Refining a minibinder against a potassium transporter

The target is a potassium transporter, or possibly one domain of it.

Target sequence: MTQLGIRSESFGAGDQSWLGSRHGTETPKSATLDPAAWTAKTVDGRIKSGEPYAVVSGLAVPYNAAGSGGTNVLAGFVFTDQSVKPGAGNLTFPGIWHGRIILSKLPSTVAADATTTGQFTLEA

Starting binder, a helical minibinder of 67 residues: QHNPRERFSRRELIIYIVALDDFLTENGIKLSARRRDRLFDRVLRRAEPGGSVEEFRRLAREVLAQQ

Predicted structure:
Amino acid sequence: MTQLGIRSESFGAGDQSWLGSRHGTETPKSATLDPAAWTAKTVDGRIKSGEPYAVVSGLAVPYNAAGSGGTNVLAGFVFTDQSVKPGAGNLTFPGIWHGRIILSKLPSTVAADATTTGQFTLEA
Amino acid sequence: QHNPRERFSRRELIIYIVALDDFLTENGIKLSARRRDRLFDRVLRRAEPGGSVEEFRRLAREVLAQQ
Repeated sequence: MTQLGIRSESFGAGDQSWLGSRHGTETPKSATLDPAAWTAKTVDGRIKSGEPYAVVSGLAVPYNAAGSGGTNVLAGFVFTDQSVKPGAGNLTFPGIWHGRIILSKLPSTVAADATTTGQFTLEA
Repeated sequence: QHNPRERFSRRELIIYIVALDDFLTENGIKLSARRRDRLFDRVLRRAEPGGSVEEFRRLAREVLAQQ
């Protein structure tokens, strides 16, 4: 058997139906996350495309509208599914920071009036 | 009087901030930003550098139970 199994699970872009248009997908912003801060959003070893994130001290963390310390300021959305291995170091991933976002299709809740540093049209 | 955050790296503090936010949300606890910061610091005084998120959450529960 080949080594494809180790890396192939991270090849898929995921469900990107939360993107309202192609606008904003050509210039994703590189962001970095620590898997230890993402355990609540890691399902079957993956962080899903569309997970909203905030940036705190240079690291992407799960967005939480009720949070503090900057976690309640929407910075972007995870563009593609991210494979997370136990004990892995930080991950660099493409983040969507502007564009039309279909809120009902996101994997986690974001209100239309979310406070954000991005340039989004947040559509119910 | 001392600042408990000085015992921890920036990375650890970020992870613990997220852990506290998750803990409060899961338990339906709403706190002002000032009270949240005070709770965070109280939990940090009990935590050890390098400790797990699970241990931090356990300490958060203990601190709240003592209030």

The site on the target combines small helical residues (A36, A37, T39, A40), nonpolar strand residues (V56, L59, V61, P62) and mostly polar loop residues (D34, S57, N64, A66, G67, S68, T71, N90). No binding has been measured; all structures and outcomes here are computed. Each mutant is compared with the baseline, meaning the best design so far. The first baseline is the starting binder, which has no reliable predicted placement on the target.

The thing to know about E12Q is that it leaves the predicted interaction about the same. The swap removes a negative charge from binder helix 1, but neither version docks convincingly, so there are no contacts to compare. E12 stays.

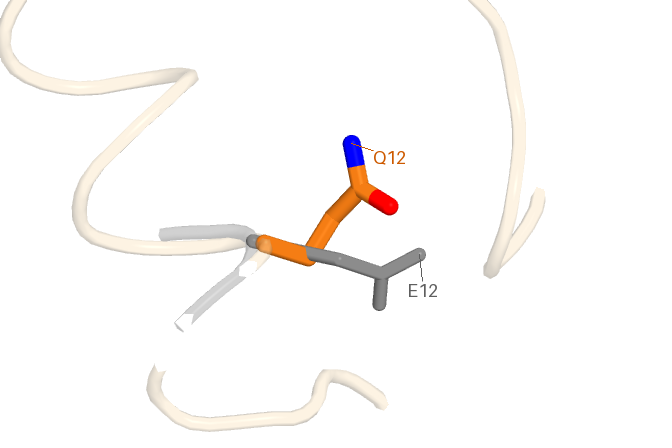
E12Q, with the old side chain in gray and the new in orange; target residues, blue in these close-ups, are too distant to appear here. Each close-up shows one of several predicted models, with close polar atoms joined by dashes; a bond that most other predictions lack is treated as absent in the text.

A19W renders the binder stickier in the prediction and becomes the baseline. A defined pose emerges, in which the tryptophan on helix 1 hydrogen-bonds to the backbone of target A36. Its ring NH is a donor that alanine's side chain lacks, and may help fix the helix in place.

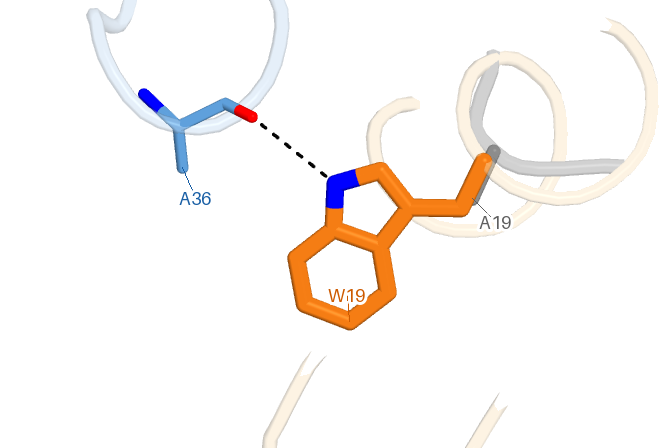
A19W beside target A36.

Mutant D21E is predicted to be affinity-enhancing and is carried forward. Both acids, on helix 1, hydrogen-bond to target T71 and the backbone of target S68, but glutamate also rests against T71. Its extra methylene probably lets it reach this loop more comfortably.

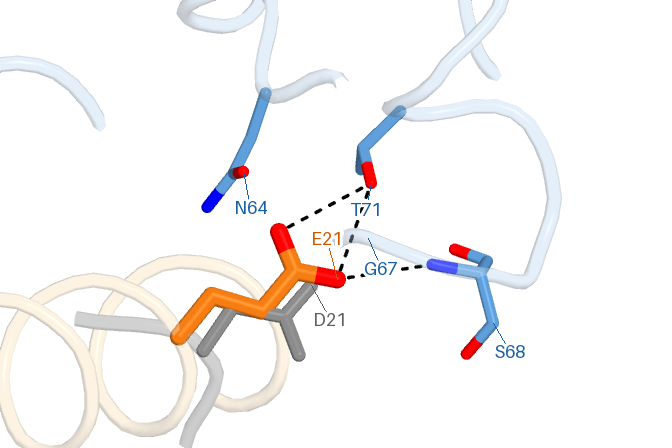
D21E with target N64, G67, S68 and T71.

The thing to know about R10A with V53F is that the pair greatly weakens the predicted interaction. In the baseline, R10 on helix 1 only grazes target S57, and V53 on helix 3 grazes target T39. The mutant cannot be placed reliably, which such light contacts do not explain. Neither swap can be blamed alone, and both are dropped.

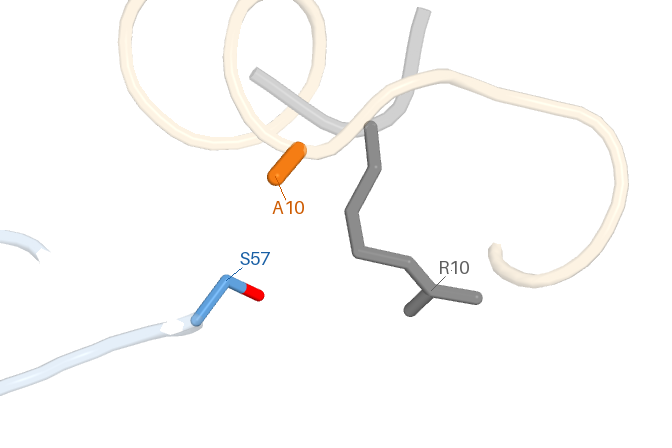
R10A beside target S57.

R10E renders the binder less sticky in the model, so R10 stays. The glutamate actually forms a hydrogen bond to target S57, which arginine only brushes, so the contacts do not explain the result. Reversing the charge may carry a wider electrostatic cost.

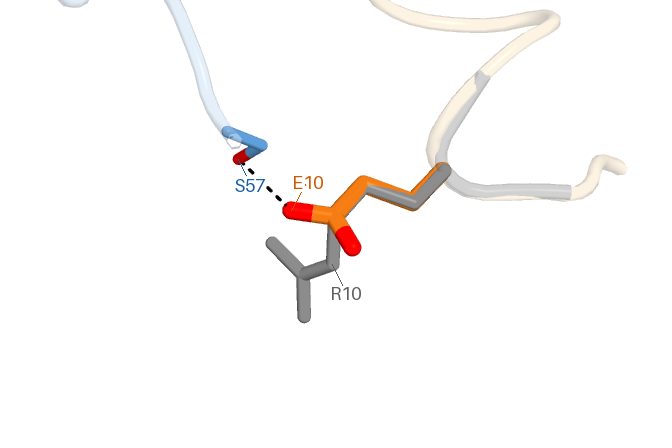
R10E beside target S57.

Mutant D22L is predicted to be affinity-lowering and is set aside. The aspartate on helix 1 lies against target A40, whereas leucine meets target P62 and N64. Binder E21 gains a hydrogen bond to target S68 but stops packing against target T71, and binder V18 loses its contact with target A37. The leucine seems to win its new contacts at the expense of its neighbours' fit.

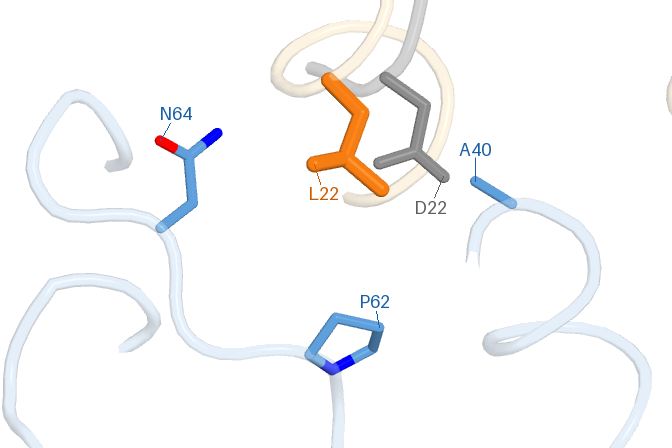
D22L with target A40, P62 and N64.

The main point about I15Y is that it greatly weakens the predicted interaction. The isoleucine on helix 1 sits against target A36, and with tyrosine the binder has no dependable pose. A large ring probably does not fit where the two helices come close. I15 stays.

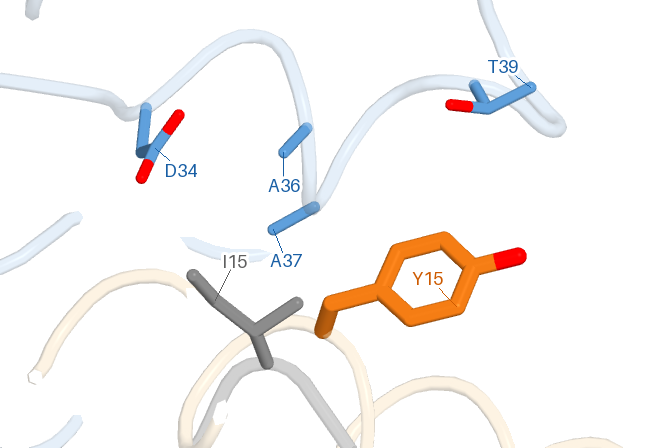
I15Y with target D34, A36, A37 and T39.

Together, I15Y and R36Y render the binder far less sticky in the prediction, and neither is kept. The baseline has I15 against target A36, and R36, on binder helix 2, hydrogen-bonded to the backbone of target A66. The mutant has no clear placement. Since I15Y does this alone, we learn little about R36Y.

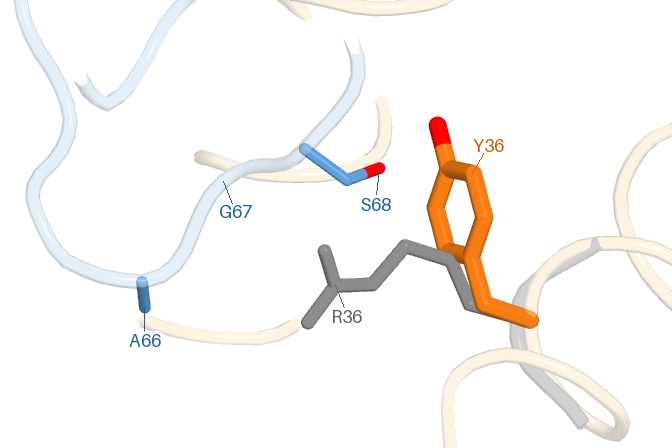
R36Y laid onto the earlier design's pose, with target A66, G67 and S68.

Mutant V53E is computed to be affinity-enhancing and becomes the baseline. Valine on helix 3 hardly reaches target T39, while glutamate hydrogen-bonds to it. A longer side chain that accepts hydrogen bonds plausibly suits this threonine better than a short nonpolar one.

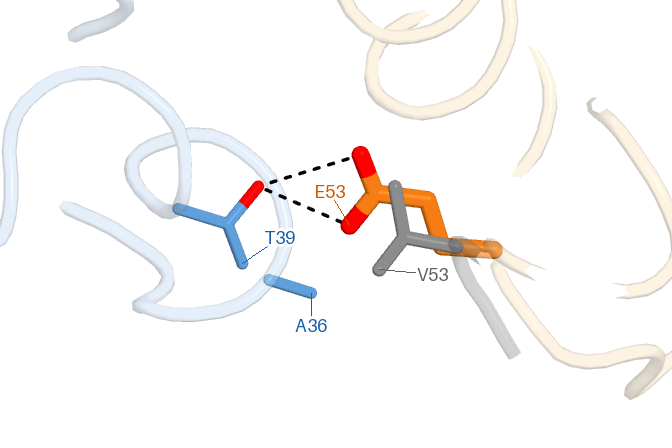
V53E with target A36 and T39.

The thing to know about R10P with W19Q is that the pair sharply weakens the modelled interaction. In the current baseline, R10 lies against target S57 and W19 bonds to the backbone of target A36; the mutant no longer docks convincingly. Proline may disturb helix 1, and glutamine lacks tryptophan's broad, rigid ring, but their effects cannot be separated. Both are discarded.

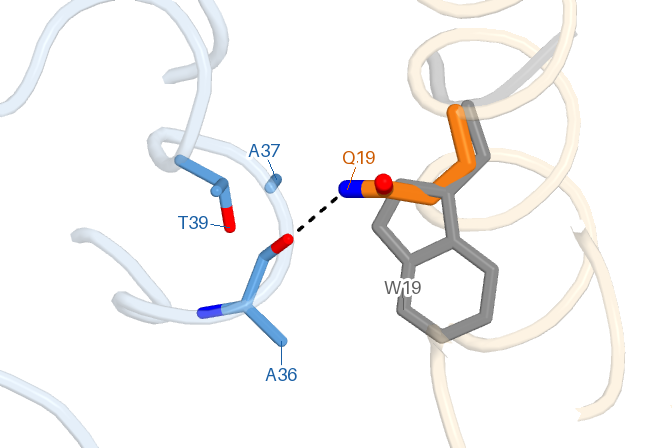
W19Q with target A36, A37 and T39.

I15Y, now tried on the baseline carrying E53, again renders the binder far less sticky in the model. The isoleucine's packing against target A36 gives way to an uncertain pose, so the gain on helix 3 does not rescue this swap. The baseline stands.

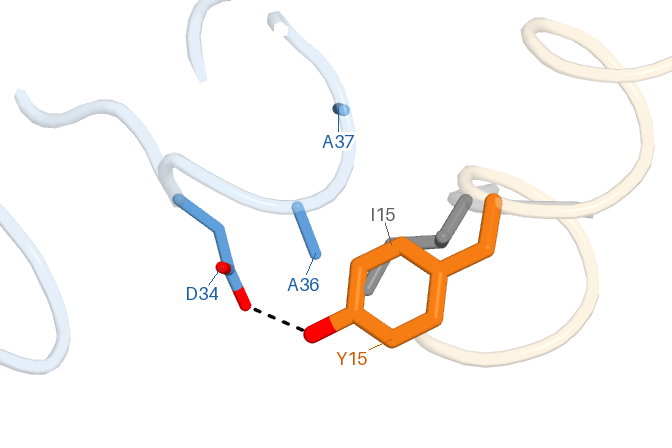
I15Y with target D34, A36 and A37.

Mutant I15F is predicted to be strongly affinity-lowering and is also dropped. Replacing the isoleucine that meets target A36 again leaves no reliable pose. Phenylalanine is tyrosine without the hydroxyl, so their shared ring is the likely problem, and being hydrophobic is apparently not enough here.

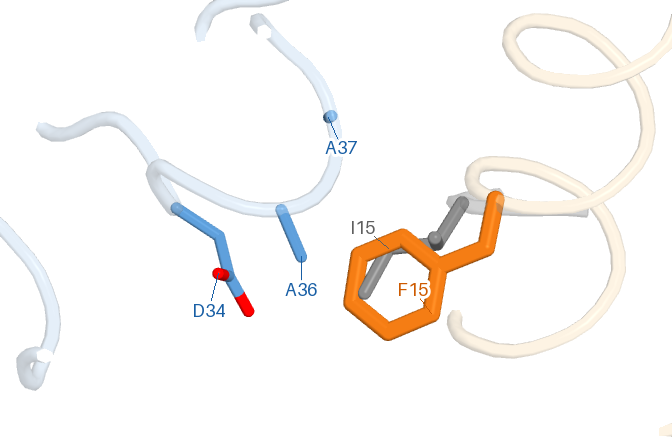
I15F with target D34, A36 and A37.

The main point about the reversion E21D is that it weakens the predicted interaction. Aspartate keeps the hydrogen bond to the backbone of target S68 and leans on target G67, but loses both the bond and the packing with target T71. Binder R36 gains packing against target S68, evidently without making up the difference. This supports the idea that reach matters at position 21, and E21 stays.

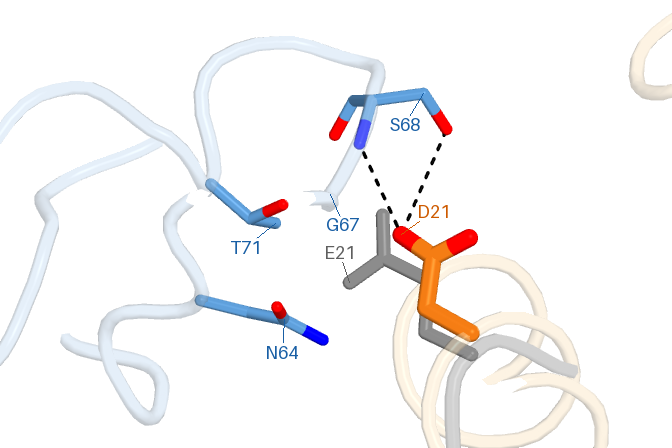
E21D with target N64, G67, S68 and T71.

R36Q renders the binder about as sticky as before in the prediction. Arginine hydrogen-bonds to target S68 and the backbone of target A66, while glutamine only skims S68. Those bonds seem to add little, perhaps because water can satisfy the same groups. The baseline keeps R36.

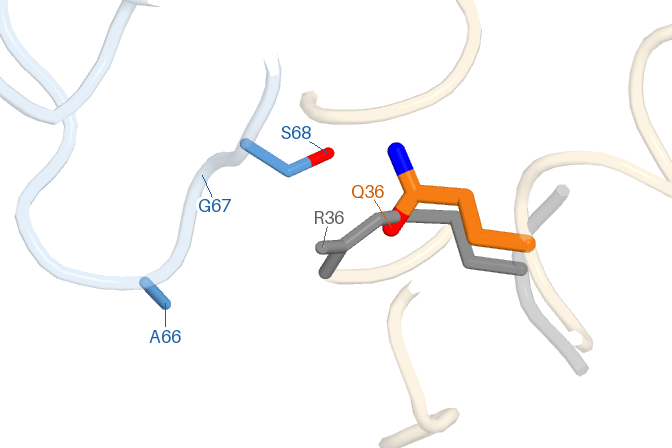
R36Q with target A66, G67 and S68.

Mutant R11N is computed to be strongly affinity-lowering, so R11 stays. The arginine on helix 1 lies against target D34, forms a salt bridge with it and hydrogen-bonds to target N90. The shorter, neutral asparagine makes only a hydrogen bond to D34. Binder I14 gains contact with target L59, and binder I15 with target D34, but the lost charge and reach probably outweigh these gains.

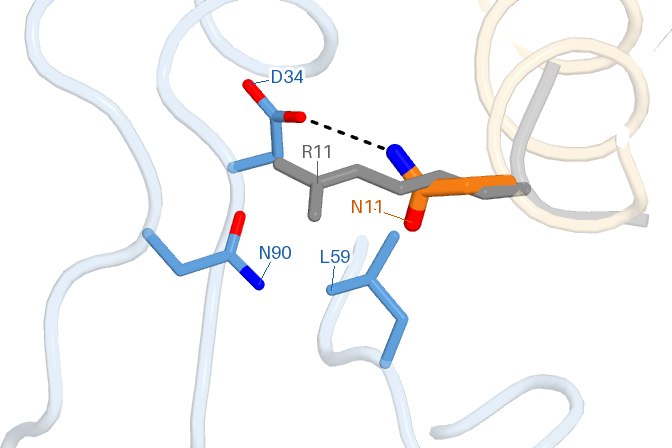
R11N with target D34, L59 and N90.

The thing to know about E12Q with A47F is that the pair strengthens the predicted interaction, and both swaps are kept. Neither position 12 on helix 1 nor position 47 in a binder loop touches the target consistently, before or after, so contacts do not explain the gain. An effect on the binder's own fold is possible. E12Q alone makes little difference to the starting binder, but that is a different background, so A47F cannot take sole credit.

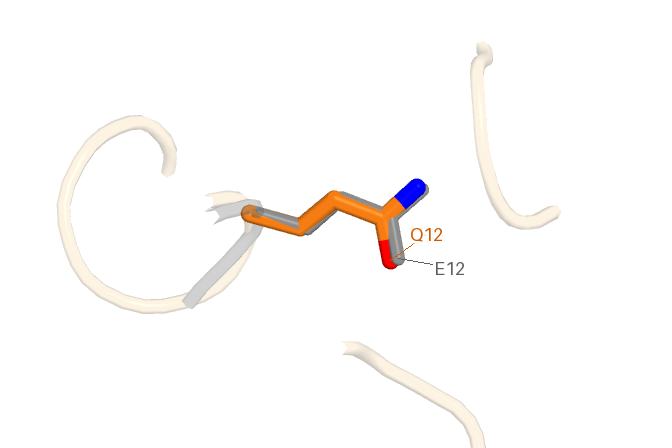
E12Q, with no target residue near enough to be drawn.

This mutant is the best design overall. It carries E12Q, A19W, D21E, A47F and V53E, fares far better than the start in the predictions, and has a confidently modelled interface.

Final sequence: QHNPRERFSRRQLIIYIVWLEDFLTENGIKLSARRRDRLFDRVLRRFEPGGSEEEFRRLAREVLAQQ

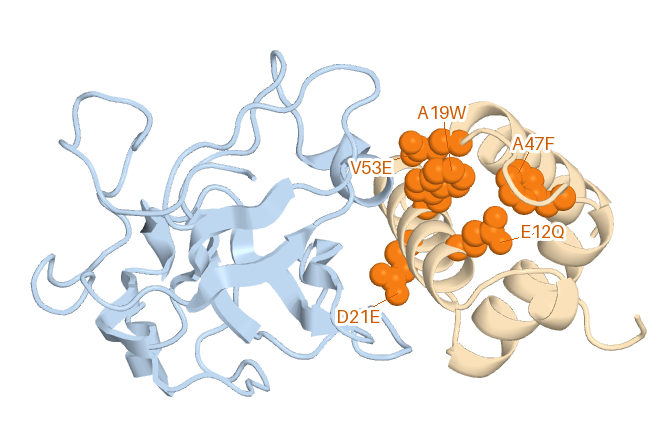
The whole final complex, with the target in pale blue, the binder in pale orange and the side chains that differ from the start as orange spheres.

The predictions favor a binder that meets this target mainly through helix 1. Its nonpolar centre places I14 against target V56, I15 against target A36, and V18 against target A37, V61 and P62, although positions 14 and 18 are untested. Around that centre, they favor tryptophan at 19 to bond with the backbone of target A36, glutamate at 21 to reach target S68 and T71, and aspartate over leucine at 22, beside target A40. Arginine is preferred at 10, next to target S57, and at 11, though the salt bridge from R11 to target D34 is not among the final model's contacts.

Beyond helix 1, the predictions favor glutamate at 53 to bond with target T39, along with the Q12 and F47 pair, while binder position 36 accepts either arginine or glutamine. They argue against tyrosine or phenylalanine at 15 and asparagine at 11 most clearly, and also against glutamate at 10, the shorter acid at 21, and the pairings of R10A with V53F and R10P with W19Q.